Interviewer: An arginine stands out at this site on the Gemmobacter anti-sigma factor antagonist, a positive charge beside a largely hydrophobic, helical patch. The binder is a nanobody, numbered sequentially along its chain.

The target is: MHFATHILNGITFVTPDAARLDASTAPALREMLVGCLDAGAQSVVLDLTGVTFLDSSALGALIAAAKRAGRNGPFAVCGVQPAVARLFALTHMDRVFTVHPSKAEALARSTA

The starting design is: EVQLVESGGGLVQAGGSLRLSCVASGITISGNFLAWYRQPPGNERDWVATILGDFTDYADSVKGRFTVSRDNAKNTLYLQMNSLEPEDTATYYCWDVDYDIWGQGTLVTVSS

Co-folded model of the target and the binder:
């Protein structure tokens, strides 16, 4: 499992290179996200544009990152595909972390 | 066959307590993303609580009064409901998000 990272307008975007985030990838995902926050990143956004499947193990990694960032902290996701969006809606993940429709929305909200 | 079966509902006076159980068969719920929903008479299902590992979250209307938990040895999800109010009257459903299956529901009626 590999992650592309780049900083744009003070936001660290993390992009997984896989379509599935599950138990086999969750430890690496958690380490990447929490590591960015521990290193002092001002804003971390996980780009889920290419992700079509996310299970409870991967969701646990996102929750861990959100806990590390704190409520309304510098962790968000963007580019959520329909299946993942349904999971987030039914589990009310918007109470845990910010969800942006796209990378462009995440950039716009950060500069405001 | 795969089933979730809720129990523990009934008639209770305002201020009282009930504990709901959701017993799973045909699947193991350990580590799964689990939720409680409720459907008040004549209304849509509303989210009540979520549990994943040690993470729990609650709707604002029940926070502080309801506690979600699980017993992995018994393959059972629980909802402890304290300080019940007439507005808590509903059919309560458990949901296993990972398998996308629902129980049949258990009716809770809270009288004033």
């Amino acid at each position: 499992m590999h992650f592309a990272t780049h900083i744009l307008n003070g936001i660290t975007f993390v992009t997984p290179d896989a379509a599935r985030l599950d138990a086999s990838t969750a430890p690496a995902l958690r380490e990447m996200l929490v590591g960015c926050l521990d290193a002092g990143a001002q804003s971390v956004v996980l780009d889920l544009t290419g992700v079509t499947f996310l299970d409870s193990s991967a969701l646990g990694a996102l929750i861990a990152a959100a806990k590390r960032a704190g409520r309304n902290g510098p962790f968000a996701v963007c580019g959520v595909q329909p299946a993942v969006a349904r999971l987030f809606a039914l589990t009310h993940m918007d109470r845990v972390f910010t969800v942006h429709p796209s990378k462009a929305e995440a950039l716009a909200r950060s500069t405001a | 066959e795969v089933q979730l079966v809720e129990s523990g509902g009934g008639l209770v006076q305002a201020g009282g307590s009930l504990r709901l159980s959701c017993v799973a068969s045909g699947i193991t719920i350990s580590g799964n993303f689990l939720a409680w929903y409720r459907q008040p008479p004549g209304n849509e299902r509303d989210w009540v609580a979520t549990i994943l590992g040690d993470f729990t979250d609650y709707a604002d209307s029940v926070k502080g009064r309801f506690t979600v938990s699980r017993d992995n040895a018994k393959n059972t999800l629980y909802l402890q409901m304290n300080s019940l109010e007439p507005e808590d009257t509903a059919t309560y459903y458990c949901w296993d998000v990972d398998y996308d299956i629902w129980g049949q529901g258990t009716l809770v009626t809270v009288s004033s």

How do they meet?

Designer: All structures and outcomes here are computed predictions, untested by experiment. That arginine, target R95, forms salt bridges with binder D57 and D60 and a hydrogen bond with the backbone of binder Y58, while binder W47 lies against it. Binder F33, L52, F55, W95 and V97 cover the patch, which includes target L59, I63, L90, T91, M93 and V96.

Interviewer: What does T50Y do, in the binder's CDR2?

Designer: Predicted affinity decreases. T50 only grazes target T91, and with tyrosine there is no reliable docking, perhaps because the ring needs too much room.

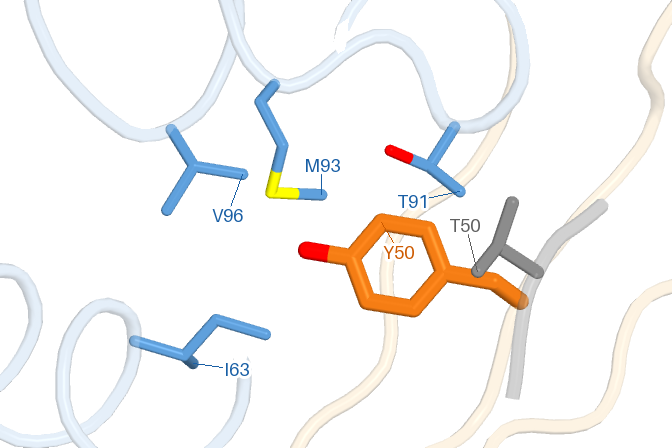
T50Y, with the old side chain gray, the new one orange, and target I63, T91, M93 and V96 blue. Only one of the repeated predictions is pictured each time, with dashes for its possible hydrogen bonds; some don't hold up in repeat predictions, and the text doesn't count them.

Interviewer: And G31L, in CDR1?

Designer: Predicted affinity is essentially unchanged. Leucine just brushes target S56, as glycine does, and binder F33 loses contact with target M93. Glycine stays.

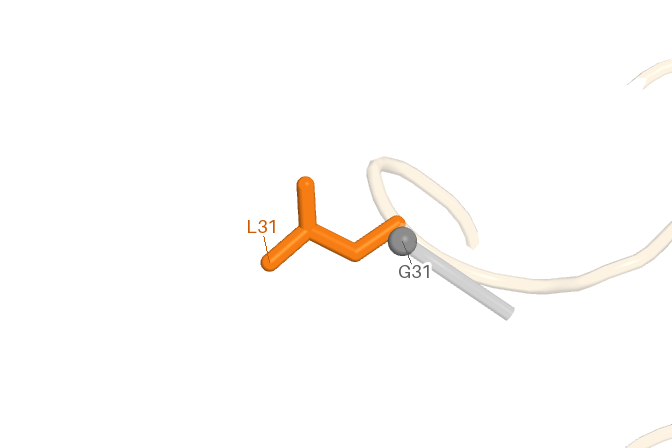
G31L, with no target residue near enough to draw.

Interviewer: What about D57Y in CDR2 with D100G in CDR3?

Designer: The pair decreases predicted affinity and leaves the binding mode uncertain. D100 has no stable target contact, so losing D57's salt bridge to target R95 is the likelier cause, though this step cannot separate them.

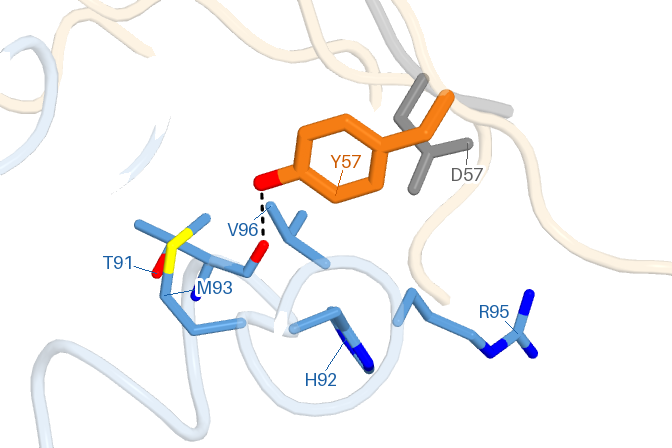
D57Y beside target T91, H92, M93, R95 and V96.

Interviewer: How does N32G fare, in CDR1?

Designer: Predicted affinity holds about level, so N32 stays. Its faint contact with target S56 disappears in the variant, while binder F33 picks up target S56 and lets go of M93.

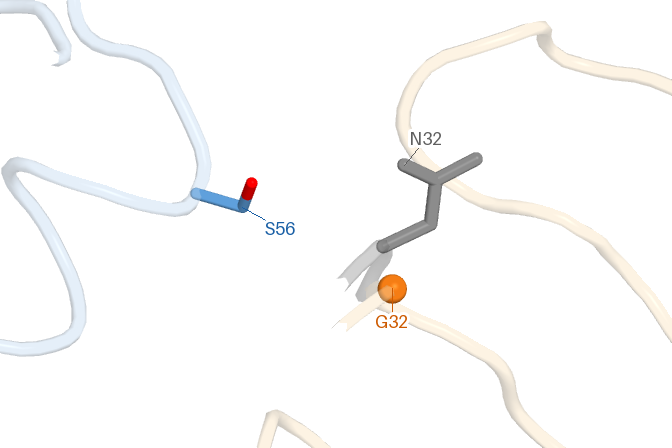
N32G beside target S56.

Interviewer: What happens with F55V, in CDR2?

Designer: It decreases predicted affinity. The phenylalanine ring rests on target I63 and V96, whereas the valine variant cannot be placed reliably. Valine is hydrophobic too, but probably too short.

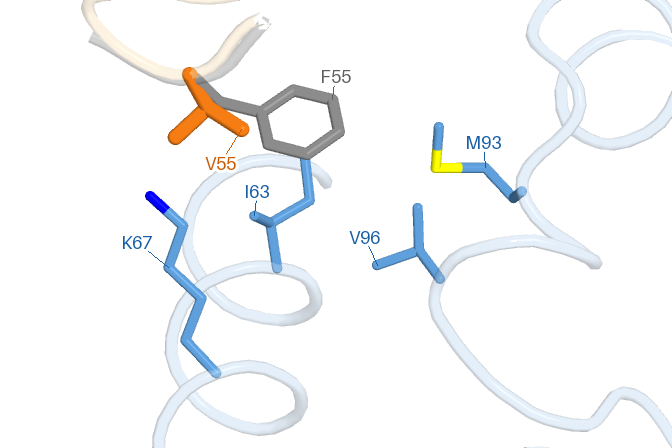
F55V laid onto the earlier design's pose, near target I63, M93 and V96.

Interviewer: And F55N?

Designer: Predicted affinity decreases again, with no dependable complex. A small polar amide seems a poor partner for the target's I63 and V96.

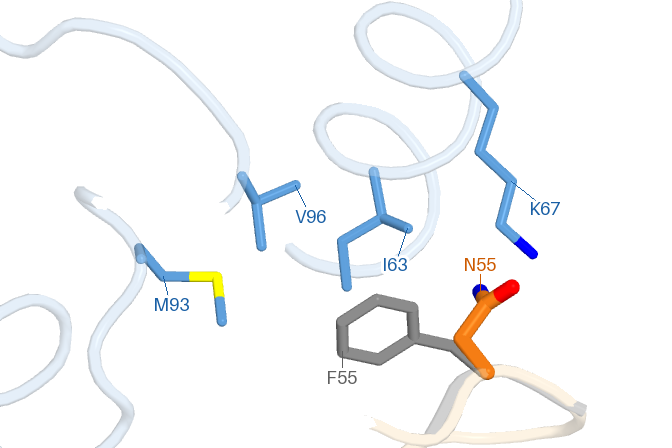
F55N overlaid on the earlier pose, near target I63, M93 and V96.

Interviewer: What about F55Q?

Designer: This also decreases predicted affinity, and the docking is uncertain. Glutamine reaches further than asparagine, but length apparently cannot replace a broad nonpolar face.

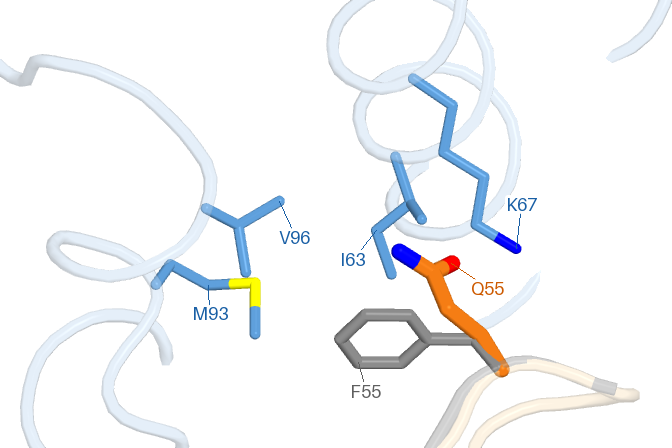
F55Q superimposed on the earlier pose, near target I63, M93 and V96.

Interviewer: What do T50E and L52Q do together in CDR2?

Designer: They decrease predicted affinity, so the starting sequence remains the best design so far. T50 borders target T91, and L52 lies against target S56 and L59; the variant has no clear placement. Burying polar groups here may be costly, but either mutation could be responsible.

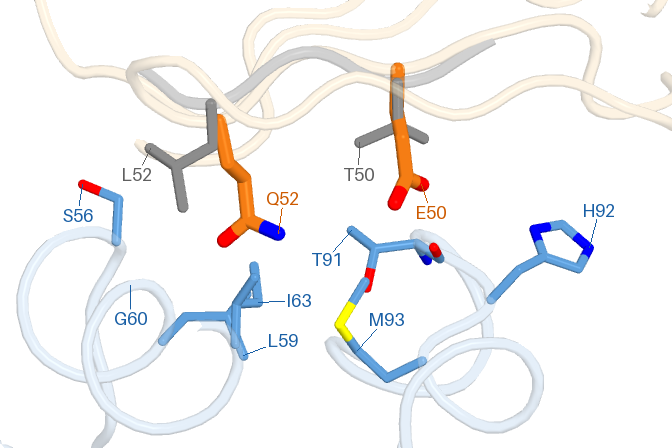
T50E and L52Q laid onto the earlier pose, near target S56, L59 and T91.

Interviewer: How about W95Y, in CDR3?

Designer: Predicted affinity increases, making this the best design so far. Tryptophan sits against target L90, while the smaller tyrosine hardly reaches it, so the contacts do not explain the gain.

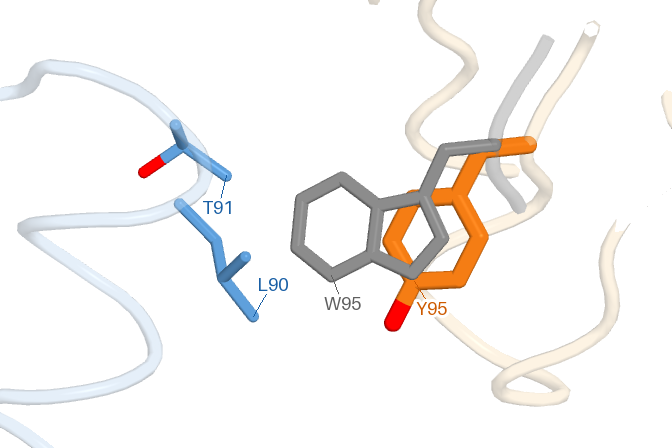
W95Y beside target L90 and T91.

Interviewer: With Y95 carried forward, what do T50I and F55W do?

Designer: Predicted affinity decreases. Isoleucine makes fuller contact with target T91 than threonine does, and tryptophan keeps the target partners F55 has in this design: I63, M93 and V96. The contacts offer no explanation, and neither mutation can be singled out.

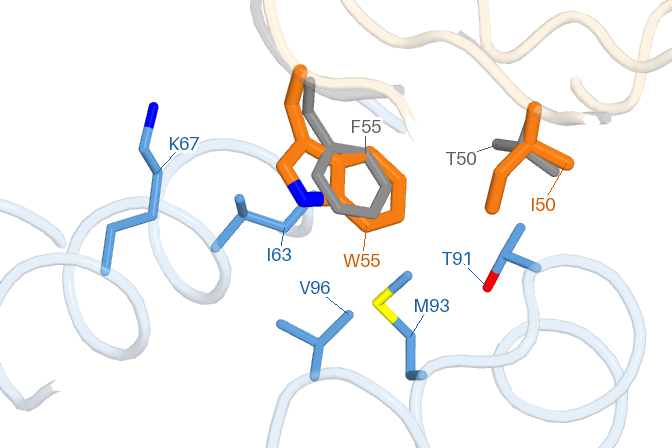
T50I and F55W near target I63, T91, M93 and V96.

Interviewer: And F33L in CDR1, combined with L52Q?

Designer: There is a large decrease in predicted affinity, and no trustworthy docking. F33 spans target L59, T91 and M93, and L52 also covers L59. Shrinking one and making the other polar plausibly strips hydrophobic cover from the patch.

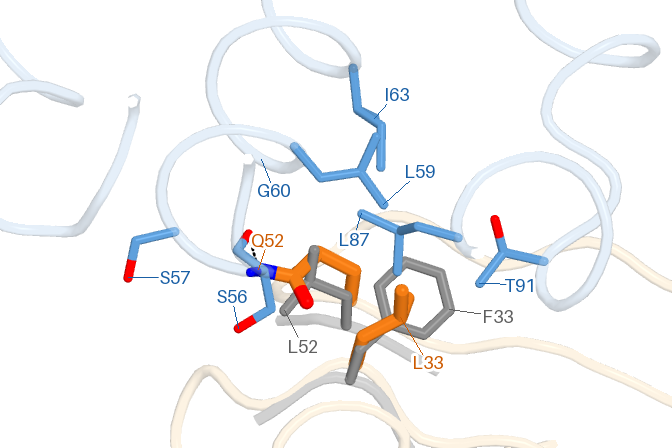
F33L and L52Q near target S56, L59, I63 and T91.

Interviewer: What does F55S do?

Designer: Predicted affinity decreases sharply, and the binder's placement becomes uncertain. Small, polar serine presumably cannot cover target I63, M93 and V96 as the ring does.

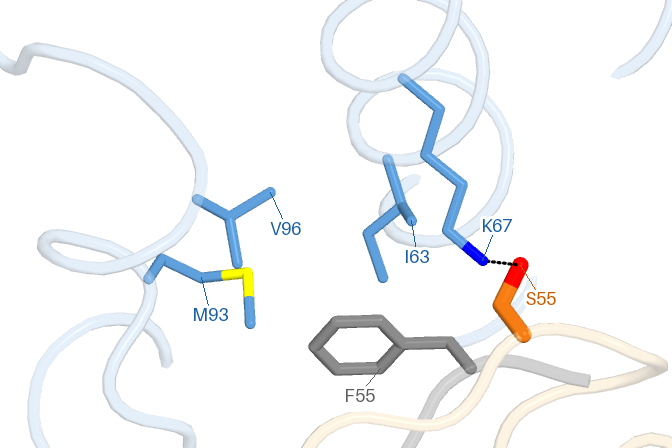
F55S beside target I63, K67, M93 and V96.

Interviewer: And N32F with F55L?

Designer: That step greatly decreases predicted affinity, leaving no reliable complex. Leucine may fit the target's I63, M93 and V96 less well than a flat ring. However, the added bulk where N32 skims target S56 could also matter.

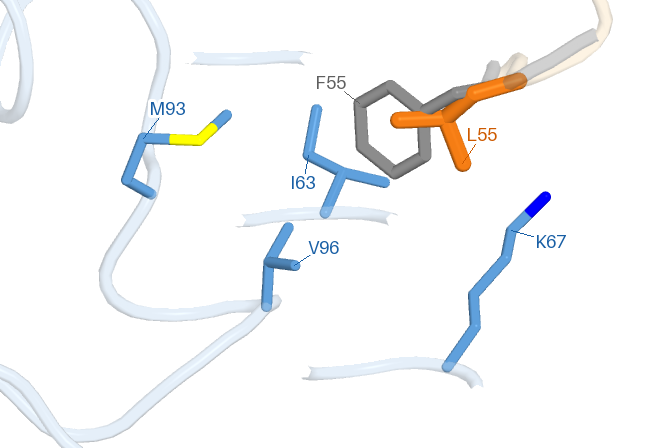
F55L beside target I63, K67, M93 and V96.

Interviewer: What about N32H in CDR1 with V97M in CDR3?

Designer: Predicted affinity increases greatly, and both join the best design so far. H32, like asparagine, only brushes target S56. Where valine rests on target T91, the longer, flexible methionine reaches target D55, S56, L59 and L87.

Elsewhere, binder F33 gains a backbone hydrogen bond to target S56 as binder G31 loses its own, and binder Y37 and Y95 settle against target L90. Binder L52 and F55 lose contact with target S56 and M93, respectively. Methionine's reach is a plausible explanation, but no variant isolates it.

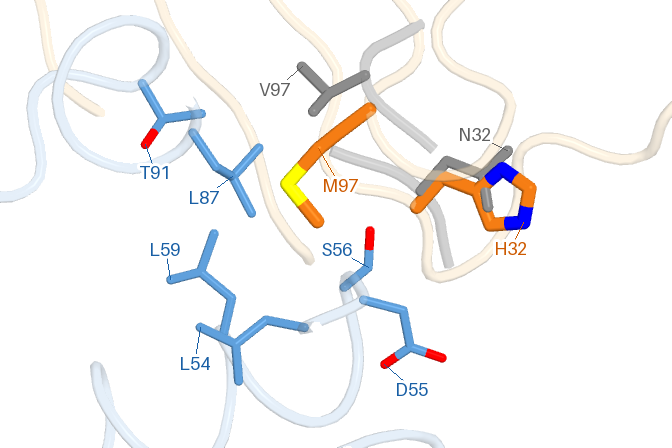
N32H and V97M near target D55, S56, L59, L87 and T91.

Interviewer: From there, how does D57G fare?

Designer: It brings a steep decrease in predicted affinity. The salt bridge to target R95 disappears, and glycine makes no lasting contact. Contacts around target S56 also shift, and binder M97 gains target T91. The lost charge pair probably matters, though glycine may also loosen the loop.

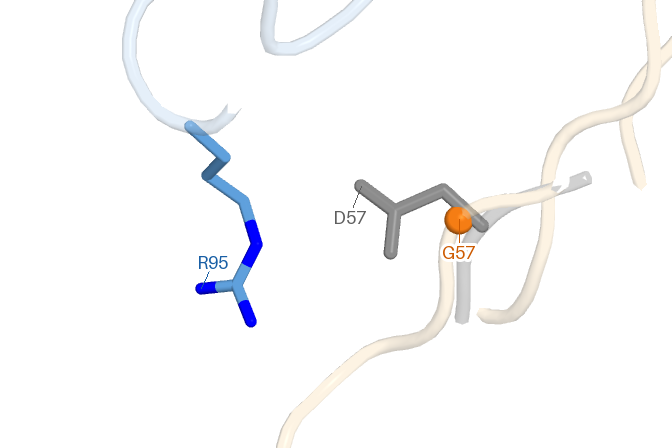
D57G beside target R95.

Interviewer: And Y58G in CDR2 with D98S in CDR3?

Designer: Predicted affinity decreases greatly, and the docking is unresolved. Y58's backbone hydrogen bonds to target R95, while D98 lies against target S56 and hydrogen bonds to its side chain and backbone. A more flexible backbone or a shorter, uncharged side chain could disturb these bonds; their shares are unknown.

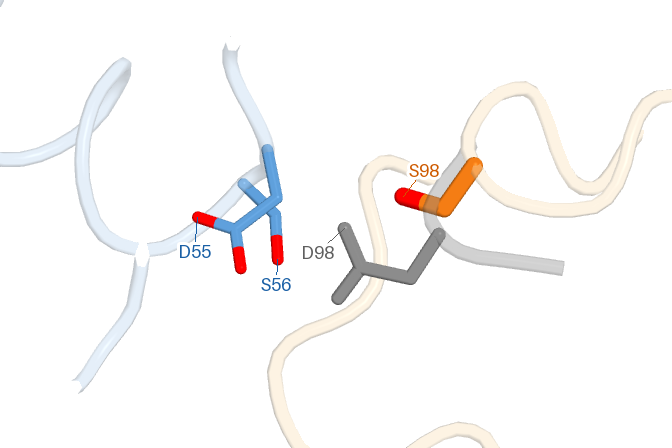
D98S beside target D55 and S56.

Interviewer: What happens with Y95W, restoring the starting residue?

Designer: Predicted affinity increases, and tryptophan is kept. Tyrosine contacts target L90, whereas the larger ring covers T91 as well. Binder D100 gains a salt bridge with target R86, although binder Y37 no longer nestles against L90. The opposite swap is favored before H32 and M97 arrive, so the preference here appears to depend on the surrounding residues.

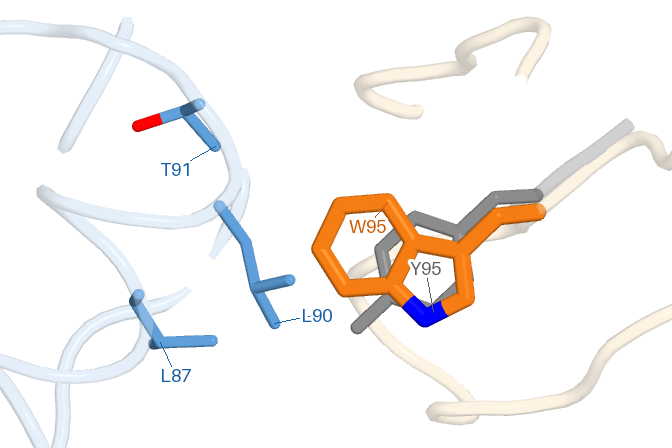
Y95W beside target L87, L90 and T91.

Interviewer: How about G53D, in CDR2?

Designer: There is no appreciable change in predicted affinity. Neither residue keeps in contact with the target, so the new charge has no evident partner there. G53 stays.

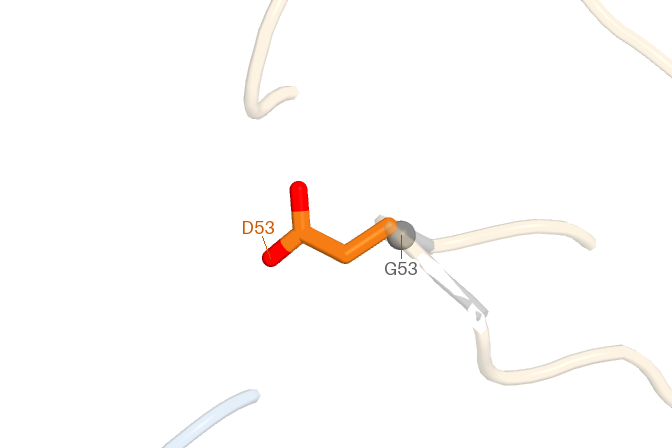
G53D, with no target residue close enough to show.

Interviewer: And Y58W?

Designer: Predicted affinity stays about the same, and Y58 is retained. Both residues hydrogen bond to target R95 through the backbone, which probably explains why exchanging rings matters little.

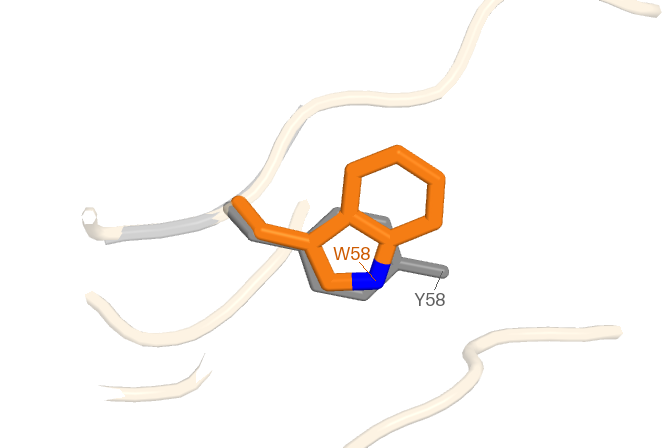
Y58W, with no target residue near enough to draw.

Interviewer: Which design comes out best overall?

Designer: It is the starting nanobody with N32H and V97M. Its predicted affinity is far higher than at the start, and its interface is modelled with confidence.

Its sequence is: EVQLVESGGGLVQAGGSLRLSCVASGITISGHFLAWYRQPPGNERDWVATILGDFTDYADSVKGRFTVSRDNAKNTLYLQMNSLEPEDTATYYCWDMDYDIWGQGTLVTVSS

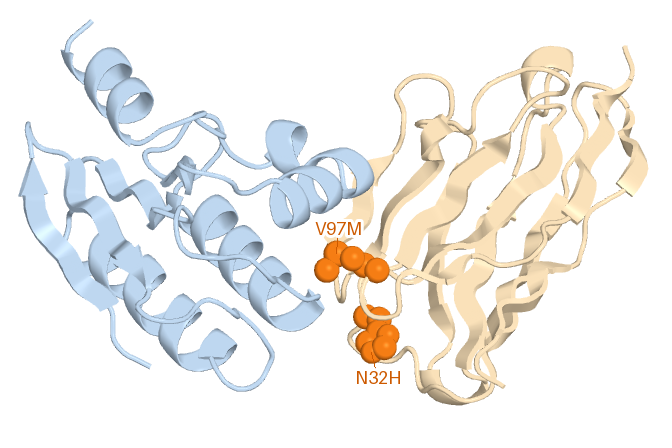
The final complex, target pale blue and binder pale orange, with the side chains from N32H and V97M as orange spheres.

Interviewer: So what does this target want from a binder?

Designer: The predictions favor hydrophobic cover for its helical patch. Binder F33 lies over target L59, T91 and M93, binder L52 over L59, and binder F55 over I63 and V96. In CDR3, they favor a long M97, introduced alongside H32, reaching target L59 and L87. In that setting, binder W95 is preferred over target L90 and T91.

Around the patch, they favor matched polar partners. Acidic binder D57 and D60 pair with target R95, supported by binder W47's ring and Y58's backbone. Binder D100 pairs with target R86, and binder Y37 hydrogen bonds to the backbone of target L90. Binder D98 and F33's backbone hold target S56, although D98 sits near the like charge of target D55.

They argue against small or polar replacements for binder F55, removing the acid at 57, or placing tyrosine at 50. Making L52 polar or shrinking F33 also looks unfavorable, though that evidence comes only from paired mutations.